Swapping side chains on a minibinder for a Weeksellaceae methyltransferase domain

The target is a methyltransferase domain-containing protein from Weeksellaceae.

Target sequence: MNYNLIAPYYHSLSQLFFLNRQHQAHFLILNHLKNGDQLLWVGGGAGKFIPELEKLNLELEIDYVDFSSKMIEFAQKETTSNVKINFIVADIFEFKTNKSYDVIMTTFLFDHFQQKRAEELFIQLRNYLRPKGIWFYVDFVQNQKGWQKRITAIMLRFFRIAIGLTISELPEMHSIFDQYFKAIERQHFFKKYIESIVYQKK

Starting binder: DALREFVEELLRQPTLTANTVQDAVFDLYEEDQSPRADAIALEIFREIYLAGRRGPAAFSSAEFDAAMRRLLRRILAALDQ

Predicted starting complex, target first:
Amino acid sequence: MNYNLIAPYYHSLSQLFFLNRQHQAHFLILNHLKNGDQLLWVGGGAGKFIPELEKLNLELEIDYVDFSSKMIEFAQKETTSNVKINFIVADIFEFKTNKSYDVIMTTFLFDHFQQKRAEELFIQLRNYLRPKGIWFYVDFVQNQKGWQKRITAIMLRFFRIAIGLTISELPEMHSIFDQYFKAIERQHFFKKYIESIVYQKK
Amino acid sequence: DALREFVEELLRQPTLTANTVQDAVFDLYEEDQSPRADAIALEIFREIYLAGRRGPAAFSSAEFDAAMRRLLRRILAALDQ
């Protein structure tokens, strides 16, 4: 299988199938950003939500991390003036920084990883978050039942065949978030298949 | 049957986009979780994937609409067998 032909363009189910639906799931964070906030954003993809951040007229600084150089190329085309974006092509597991952030945004990130890797990444990113910091979590719902589980299984099977994705089920993230964070706001989108959660550090 | 109605309803739409087809697939699964529904969903996901490789604009393009209609007509013919 040739990972390099496919991976640079799309590396998750959400980036391929739900591009237009992902946009609405991002809006929940807009009421939680403050002037001068420093953000770490992982999973921003092609940067289609960047203009909405710019419209806030807040001075924001964003470290924008994505594994795909092609996604970063698309995101770099978005023009900003109040939002300063540092684009970083990196494997998030290899990403190291001495910075601490007011806000972490993970948008359709954890659907890439098996449970153990997802938990390791959670701990790594939590260490970058300042006290009283906010973690904006957007992903597929965890409590899938009936038909949701079936269609998720079919989509993951398709991804395995098409691009070699190795996961067979979505990681369960609510339990680990609940140990360290309080969910202060939650919304569901697209037939309750997508969730956005604003987590505040305990 | 639910699968035939699903295909016929989509073919009645004036324009097919990835969003409208995805909505219909999710609606189908609320009613029909059969291996036949799985097979149809996989073929539809393949067409959406191929469109996505051309970029986000392809999801609402005339090319996508035409390709999806060709697929749906083939599926309908197979259901008539």
């Amino acid at each position: 299988m040739n990972y390099n032909l496919i991976a640079p363009y799309y590396h998750s189910l959400s980036q391929l199938f739900f591009l237009n639906r992902q946009h609405q799931a991002h809006f929940l964070i807009l009421n939680h950003l403050k002037n001068g906030d420093q953000l770490l954003w992982v999973g921003g993809g092609a940067g289609k939500f960047i203009p909405e951040l710019e419209k806030l007229n807040l001075e924001l600084e964003i470290d924008y991390v994505d594994f795909s150089s092609k996604m970063i190329e698309f995101a770099q085309k978005e023009t900003t003036s109040n939002v300063k974006i540092n684009f970083i092509v990196a494997d998030i597991f290899e990403f190291k920084t001495n910075k601490s952030y007011d806000v972490i945004m993970t948008t359709f990130l954890f659907d890439h990883f098996q449970q153990k890797r997802a938990e390791e990444l959670f701990i790594q990113l939590r260490n970058y978050l300042r006290p009283k910091g906010i973690w904006f979590y957007v992903d597929f719902v965890q409590n899938q039942k009936g038909w949701q589980k079936r269609i998720t299984a079919i989509m993951l099977r398709f991804f395995r065949i098409a691009i070699g994705l190795t996961i067979s089920e979505l990681p369960e993230m609510h339990s680990i978030f609940d140990q360290y964070f309080k969910a202060i706001e939650r919304q569901h989108f697209f037939k309750k298949y997508i969730e956005s959660i604003v987590y505040q550090k305990k | 049957d639910a699968l035939r109605e699903f295909v016929e309803e989509l073919l009645r739409q004036p324009t097919l986009t990835a969003n409208t087809v995805q909505d219909a697939v999710f609606d189908l699964y609320e009613e029909d979780q059969s291996p036949r529904a799985d097979a149809i969903a996989l073929e539809i996901f393949r067409e959406i994937y191929l469109a996505g490789r051309r970029g986000p604009a392809a999801f609402s393009s005339a090319e996508f609409d035409a390709a999806m209609r060709r697929l749906l007509r083939r599926i309908l013919a197979a259901l008539d067998q």

Every structure and binding outcome here is computed, and none has been measured.

Q: Does the binder's Glu30Ser/Phe45Leu design show enhanced predicted affinity over the starting sequence?

A: No, greatly diminished, and it cannot be placed reliably on the target. Glu30, in helix 2, had rested against target Trp147, while Phe45, in helix 3, filled a hydrophobic patch of target Phe17, Ile151, Ile154, Met155 and Phe158. Smaller side chains may leave these surfaces uncovered. The starting binder remains the parent sequence, the best so far and the base for further swaps.

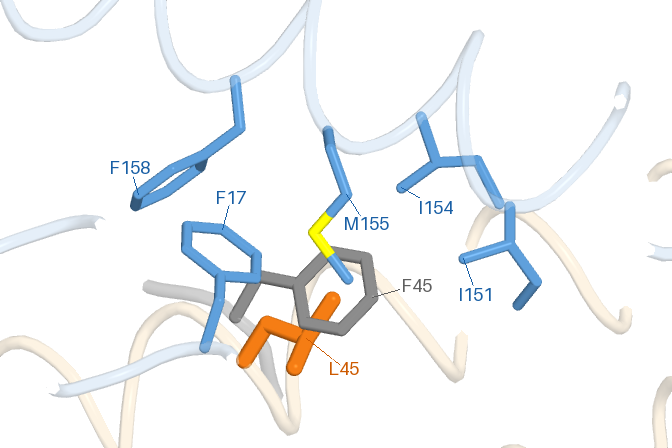
Phe45Leu near target Phe17, Ile151, Ile154, Met155 and Phe158, with the old side chain gray, the new one orange and target residues blue. These views use one predicted model apiece and draw its polar contacts as dashes; the text counts only contacts that most of the models share.

Q: Is Tyr29Phe/Ala41Leu predicted to improve on the parent sequence?

A: Yes, an improvement, and both swaps carry forward. Without its hydroxyl, binder residue 29 keeps target Arg150 and Ile151 and trades Trp147 for Ile154. In helix 3, Ala41 had no lasting contact, whereas Leu41 reaches target Ile151 and Ile154. Burying these greasy isoleucines from both helices plausibly helps, though neither swap is tested alone.

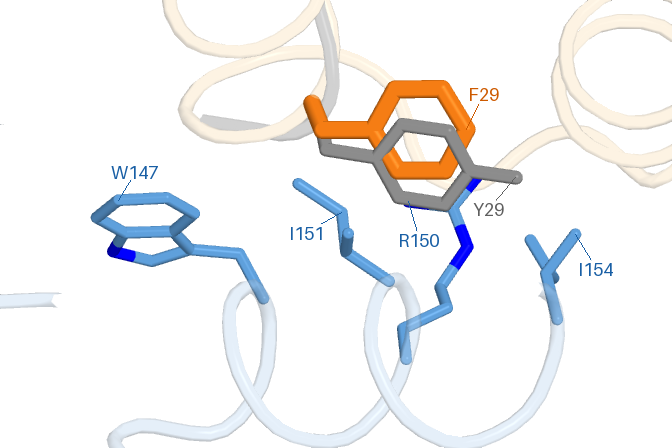
Tyr29Phe with target Trp147, Arg150, Ile151 and Ile154.

Q: After Phe29Tyr/Gly52Asp, is the binder expected to hold the target more or less avidly?

A: Less avidly, it seems, so the parent sequence stays. Tyr29 touches the same target residues as Phe29, and Asp52, in helix 3, meets target Tyr9 and His11 where glycine had no steady partner. Binder Glu30, however, loses a salt bridge to target Lys191. The cost might also come from crowding a hydroxyl or a charge into the interface.

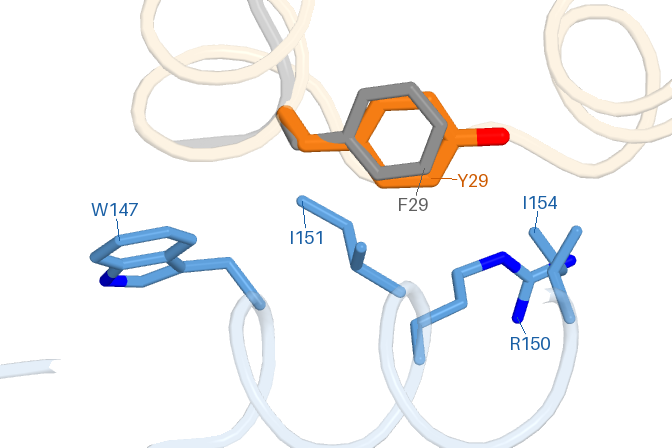
Phe29Tyr with target Trp147, Arg150, Ile151 and Ile154.

Q: Does Phe45Trp/Arg53Leu represent an improvement in modelled binding?

A: No, a regression, and both swaps are dropped. Trp45 keeps the phenylalanine's partners and adds target Ile151, while Leu53, in helix 3, finds target Ala7. But binder Arg46 loses target Phe158, and binder Ile48 loses target Phe17. The larger ring may push its neighbours away.

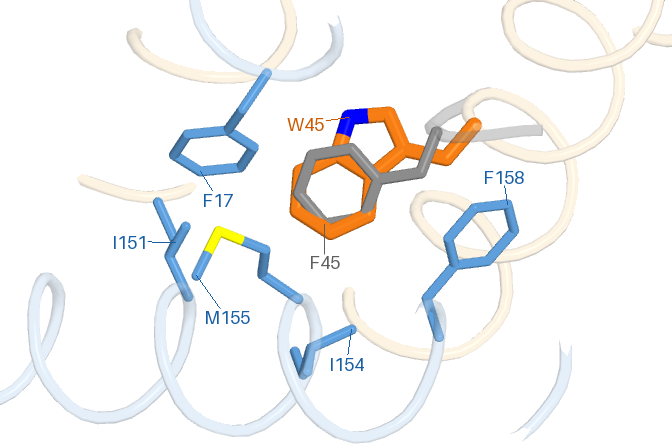
Phe45Trp among target Phe17, Ile151, Ile154, Met155 and Phe158.

Q: Is Asn19Leu/Asp23Asn/Gln33Arg/Phe45Ile predicted to be at least as good as the parent sequence?

A: Yes, it about matches it, though without displacing it. In helix 2, Leu19 nestles against target Leu19 and Arg21, where asparagine made only glancing contact, and Asn23 turns a salt bridge with Arg21 into a hydrogen bond. Loop residue 33 gives up its hydrogen bond to target Arg150. Ile45 retains only target Met155 and Phe158. Gains and losses may cancel, and an aromatic ring at 45 appears dispensable in this combination.

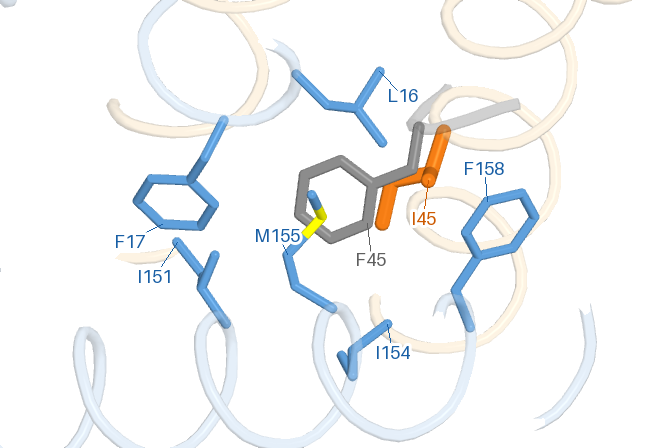
Phe45Ile with target Leu16, Phe17, Ile151, Ile154, Met155 and Phe158.

Q: Does Asp32Gln/Tyr49Phe/Arg53Glu/Phe59Leu show enhanced computed affinity?

A: No, comparable, and the parent sequence is retained. Binder loop residue 32 loses its backbone hydrogen bond to target Arg150. In helix 3, Phe49 keeps target Leu16 and Phe158 and adds Tyr10 and Ala162, while Glu53 also reaches Tyr10. In helix 4, Leu59 touches target Leu19 as phenylalanine did. The hydroxyl at 49 looks optional here.

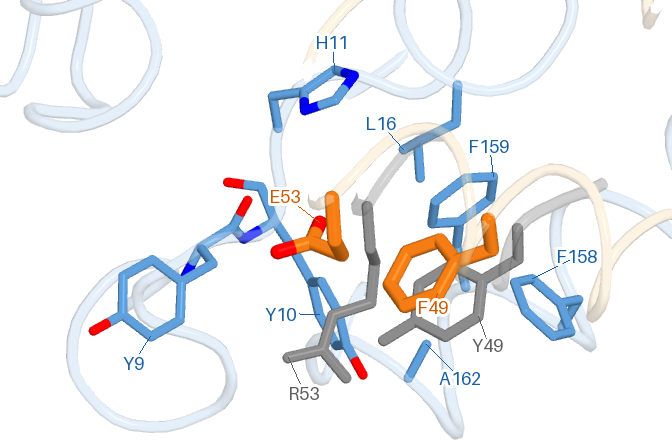
Tyr49Phe and Arg53Glu with target Tyr10, Leu16, Phe158, Ala162 and their neighbours.

Q: Is Asn19Asp/Arg46Trp predicted to be a step up from the parent sequence?

A: No, a step backward, so neither swap is kept. Asp19 gains a salt bridge to target Arg21, and Trp46, in helix 3, adds target Ile161 to the Phe158 that arginine already touched. Yet binder Leu41 slips off target Ile151, and binder Ile48 off target Phe17. New contacts at the edges may not repay looser packing in the middle.

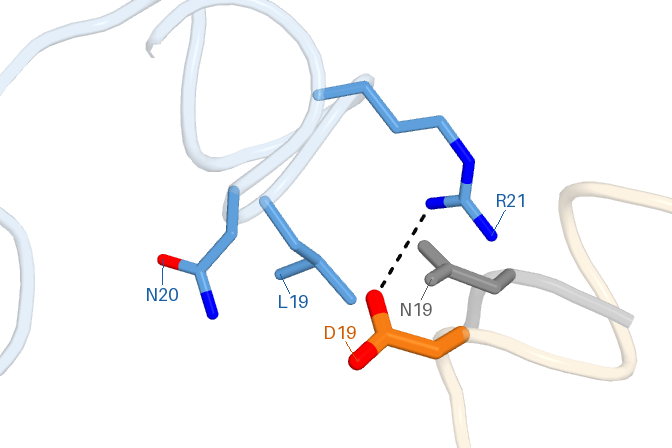
Asn19Asp beside target Leu19, Asn20 and Arg21.

Q: After Glu30Ala/Leu42Asp, is modelled binding more or less avid?

A: Far less avid, it seems, and the parent sequence stands. Ala30 loses both target Trp147 and the salt bridge to Lys191. In helix 3, Asp42 pairs with target Arg157 but abandons Ile154 and Phe158, which leucine covered. An exposed salt bridge competes with water and is probably a poor substitute for hydrophobic burial.

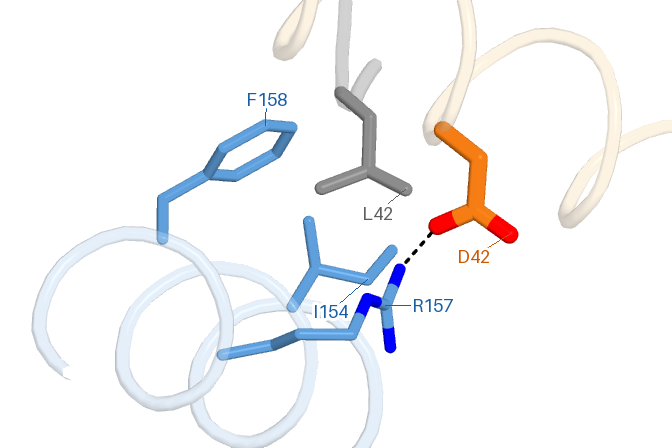
Leu42Asp with target Ile154, Arg157 and Phe158.

Q: Does Glu30Gln/Ile48Phe represent an improvement in predicted binding?

A: Yes, an improvement, giving a new parent sequence. Gln30 still lies against target Trp147 without the Lys191 salt bridge, so that charge pair appears expendable. In helix 3, Phe48 meets target Phe17 as isoleucine did. Ring against ring may fit better, but the contacts alone do not explain the gain.

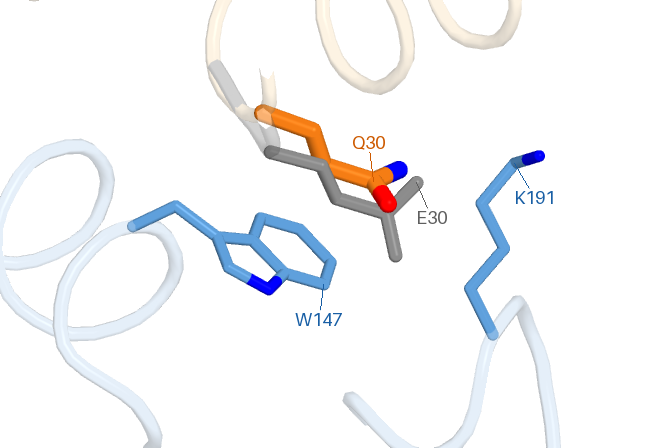
Glu30Gln with target Trp147 and Lys191.

Q: Is Phe26Gln/Leu41Ile/Leu42Gln/Tyr49Phe expected to equal or beat the parent sequence?

A: No, it falls far short, with no dependable binding arrangement, and is discarded. Phe26, in helix 2, had lain among target Phe18, Trp147, Ile151, Phe190, Lys191 and Tyr193. Binder Leu41 and Leu42 covered target Ile151, Ile154 and Phe158. Polar glutamines facing such oily surfaces are plausible culprits, as is the altered branching at 41. Phe49 was tolerated earlier.

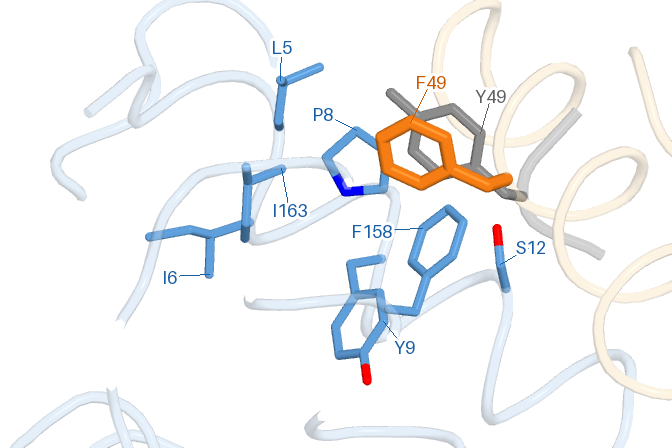
Tyr49Phe with target Ile6, Tyr9, Phe158, Ile163 and their neighbours.

Q: Does Asn19Asp/Gln22Gly/Phe26Ala/Phe59Tyr show enhanced predicted affinity?

A: Yes, enhanced, and all four swaps join the parent sequence. Asp19 hydrogen-bonds to the backbone of target Leu19 and Asn20. Tyr59 keeps target Leu19 and adds a hydrogen bond to the Gln15 backbone. In helix 2, Gly22 gives up glutamine's hydrogen bonds to target Phe17 and Arg21, and Ala26 retains only target Trp147, Phe190 and Lys191. Less bulk may let the helix settle more comfortably. No single swap can take the credit, and Asp19 also appeared in a losing design.

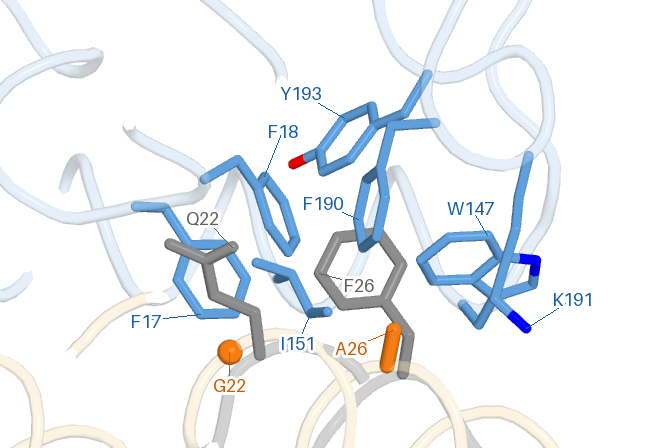
Phe26Ala and Gln22Gly with target Phe17, Phe18, Trp147, Phe190, Lys191 and their neighbours.

Q: Is Pro56Phe/Tyr59Ile predicted to improve on the parent sequence?

A: No, a step backward, and both are set aside. In helix 4, Pro56 had sat against target Ala46, Lys48 and Phe74, whereas Phe56 touches Leu16 instead. Ile59 loses both target Leu19 and the hydrogen bond to Gln15. Together the swaps probably unseat this end of the binder.

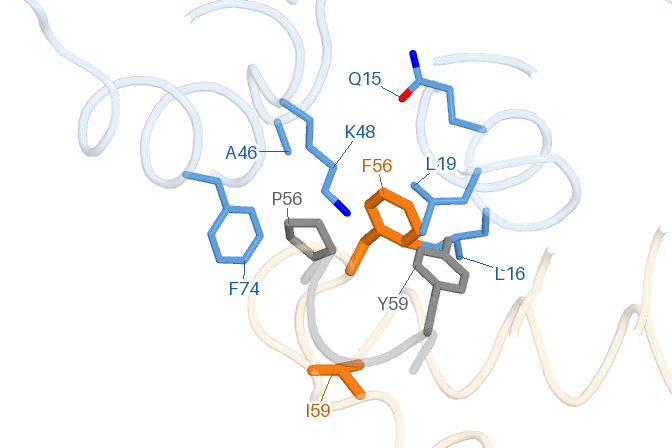
Pro56Phe and Tyr59Ile with target Gln15, Leu16, Leu19, Ala46, Lys48 and Phe74.

Q: After Val25Thr/Phe48Gln, is the binder predicted to hold on more or less avidly?

A: Less avidly, it seems, leaving the parent sequence unchanged. In helix 2, Thr25 touches target Phe17 as valine did, but brings a hydroxyl. Gln48 stays against target Leu16 and hydrogen-bonds to its backbone, yet loses Phe17. That target ring likely prefers nonpolar company.

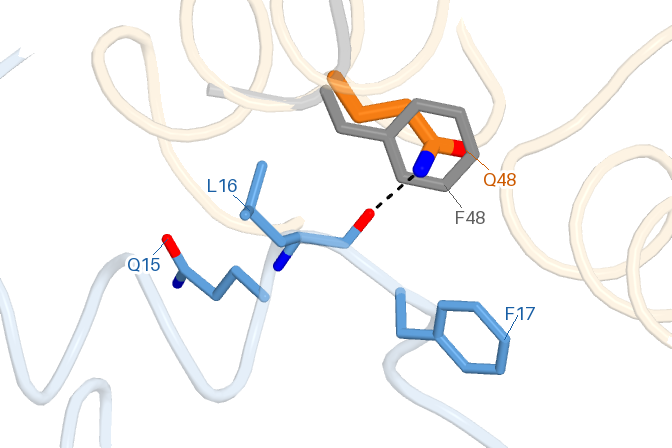
Phe48Gln with target Gln15, Leu16 and Phe17.

Q: Does Leu41Met/Arg53Thr represent an improvement in computed binding?

A: No, a large regression, and neither is adopted. Met41 keeps target Ile154 but loses Ile151. Thr53 meets target Tyr9, where arginine only grazed Lys70, and binder Ala26 loses target Trp147. Flexible methionine may fill its space less well than leucine, though these modest shifts hardly explain so big a drop.

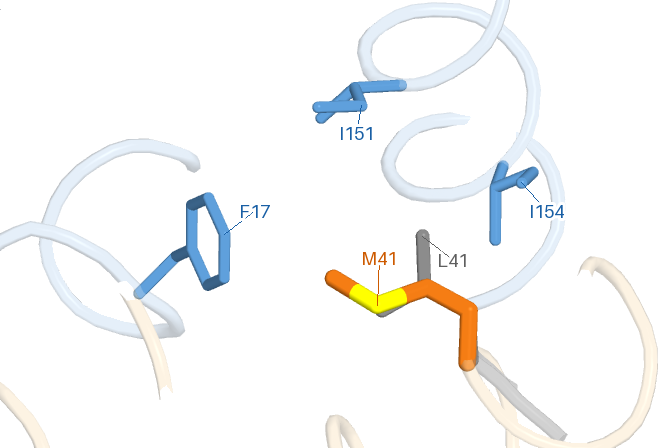
Leu41Met with target Phe17, Ile151 and Ile154.

Q: Is Asp19Glu/Gly22Arg/Phe29Lys/Asp38Ile predicted to be at least as good as the parent sequence?

A: No, it falls far short and is dropped, with its position on the target uncertain. Asp38, in helix 3, had formed a salt bridge with target Arg150, which isoleucine cannot do. Lys29 would bring a positive charge beside that arginine and target Ile151 and Ile154. Arg22 adds bulk near target Phe17, Phe18 and Phe190, and the longer Glu19 may miss aspartate's hydrogen bonds. Any of these could contribute.

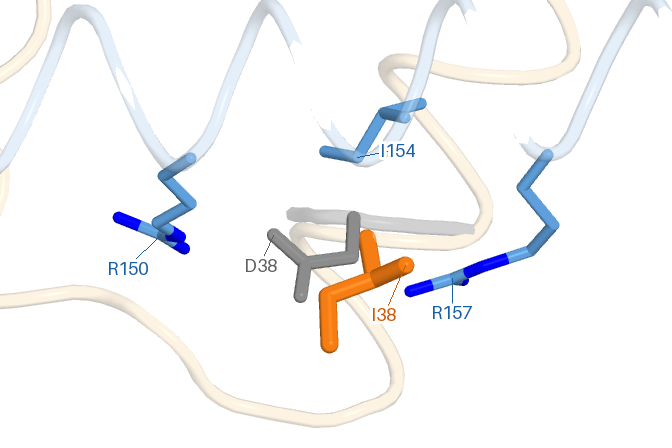
Asp38Ile, laid onto the parent sequence's pose, with target Arg150, Ile154 and Arg157.

Q: Does Gly22Lys/Phe29Leu/Ser34Ala/Arg54His show enhanced modelled affinity?

A: No, greatly diminished, again without a trustworthy placement, so the parent sequence stays. Lys22 would put a long cation by the target's aromatic rings, and Leu29 offers less surface to target Arg150, Ile151 and Ile154. Binder Ser34, in the loop, had bonded to Arg150 through its backbone, and binder Arg54 only brushed target Phe74. Positions 22 and 29, changed in the previous design too, are the likelier causes.

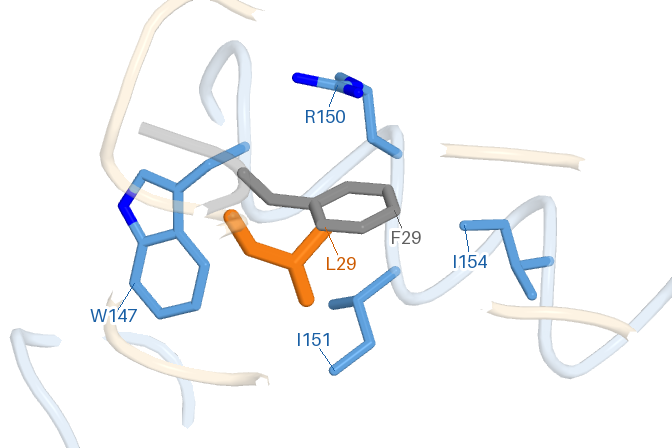
Phe29Leu with target Trp147, Arg150, Ile151 and Ile154.

The best design overall carries Asn19Asp/Gln22Gly/Phe26Ala/Tyr29Phe/Glu30Gln/Ala41Leu/Ile48Phe/Phe59Tyr. It is predicted to bind far better than the starting binder, with a confidently modelled interface.

Final binder: DALREFVEELLRQPTLTADTVGDAVADLFQEDQSPRADAILLEIFREFYLAGRRGPAAYSSAEFDAAMRRLLRRILAALDQ

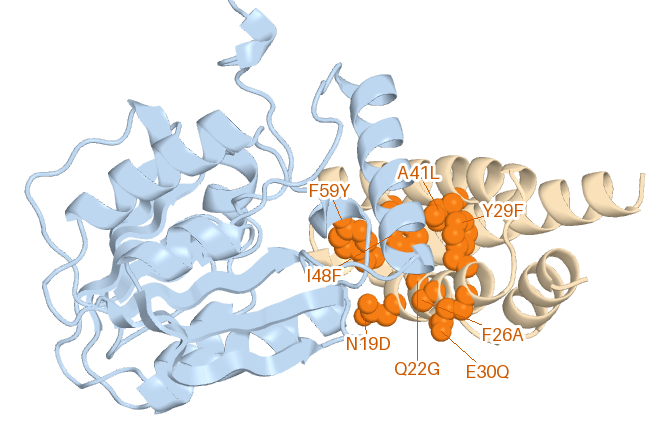
The whole final complex, with the target pale blue, the binder pale orange and side chains that differ from the start as orange spheres.

The predictions favor a hydrophobic centre, with the caveat that every swap was tested alongside others. Binder Phe29, Leu41 and Leu42 together cover target Ile151, Ile154 and Phe158. Binder Val25, Phe45, Phe48 and Tyr49 extend that cover to target Leu16, Phe17 and Met155. Positions 22 and 26 do well as glycine and alanine, and position 30 suits a side chain long enough to reach target Trp147, such as glutamine.

At the rim, the favored design keeps salt bridges from binder Asp23, Asp27 and Asp38 to target Arg21, Lys191 and Arg150, respectively. Binder Asp19 and Tyr59 hydrogen-bond to the target backbone, and binder Pro56 rests by target Phe74.

The predictions argue against polar or charged side chains on the hydrophobic face, long cations at 22, very short side chains at 30, tryptophan at 45 or 46, and replacing Leu41. Above all, they favor keeping the central packing intact over trading it for an extra salt bridge or hydrogen bond.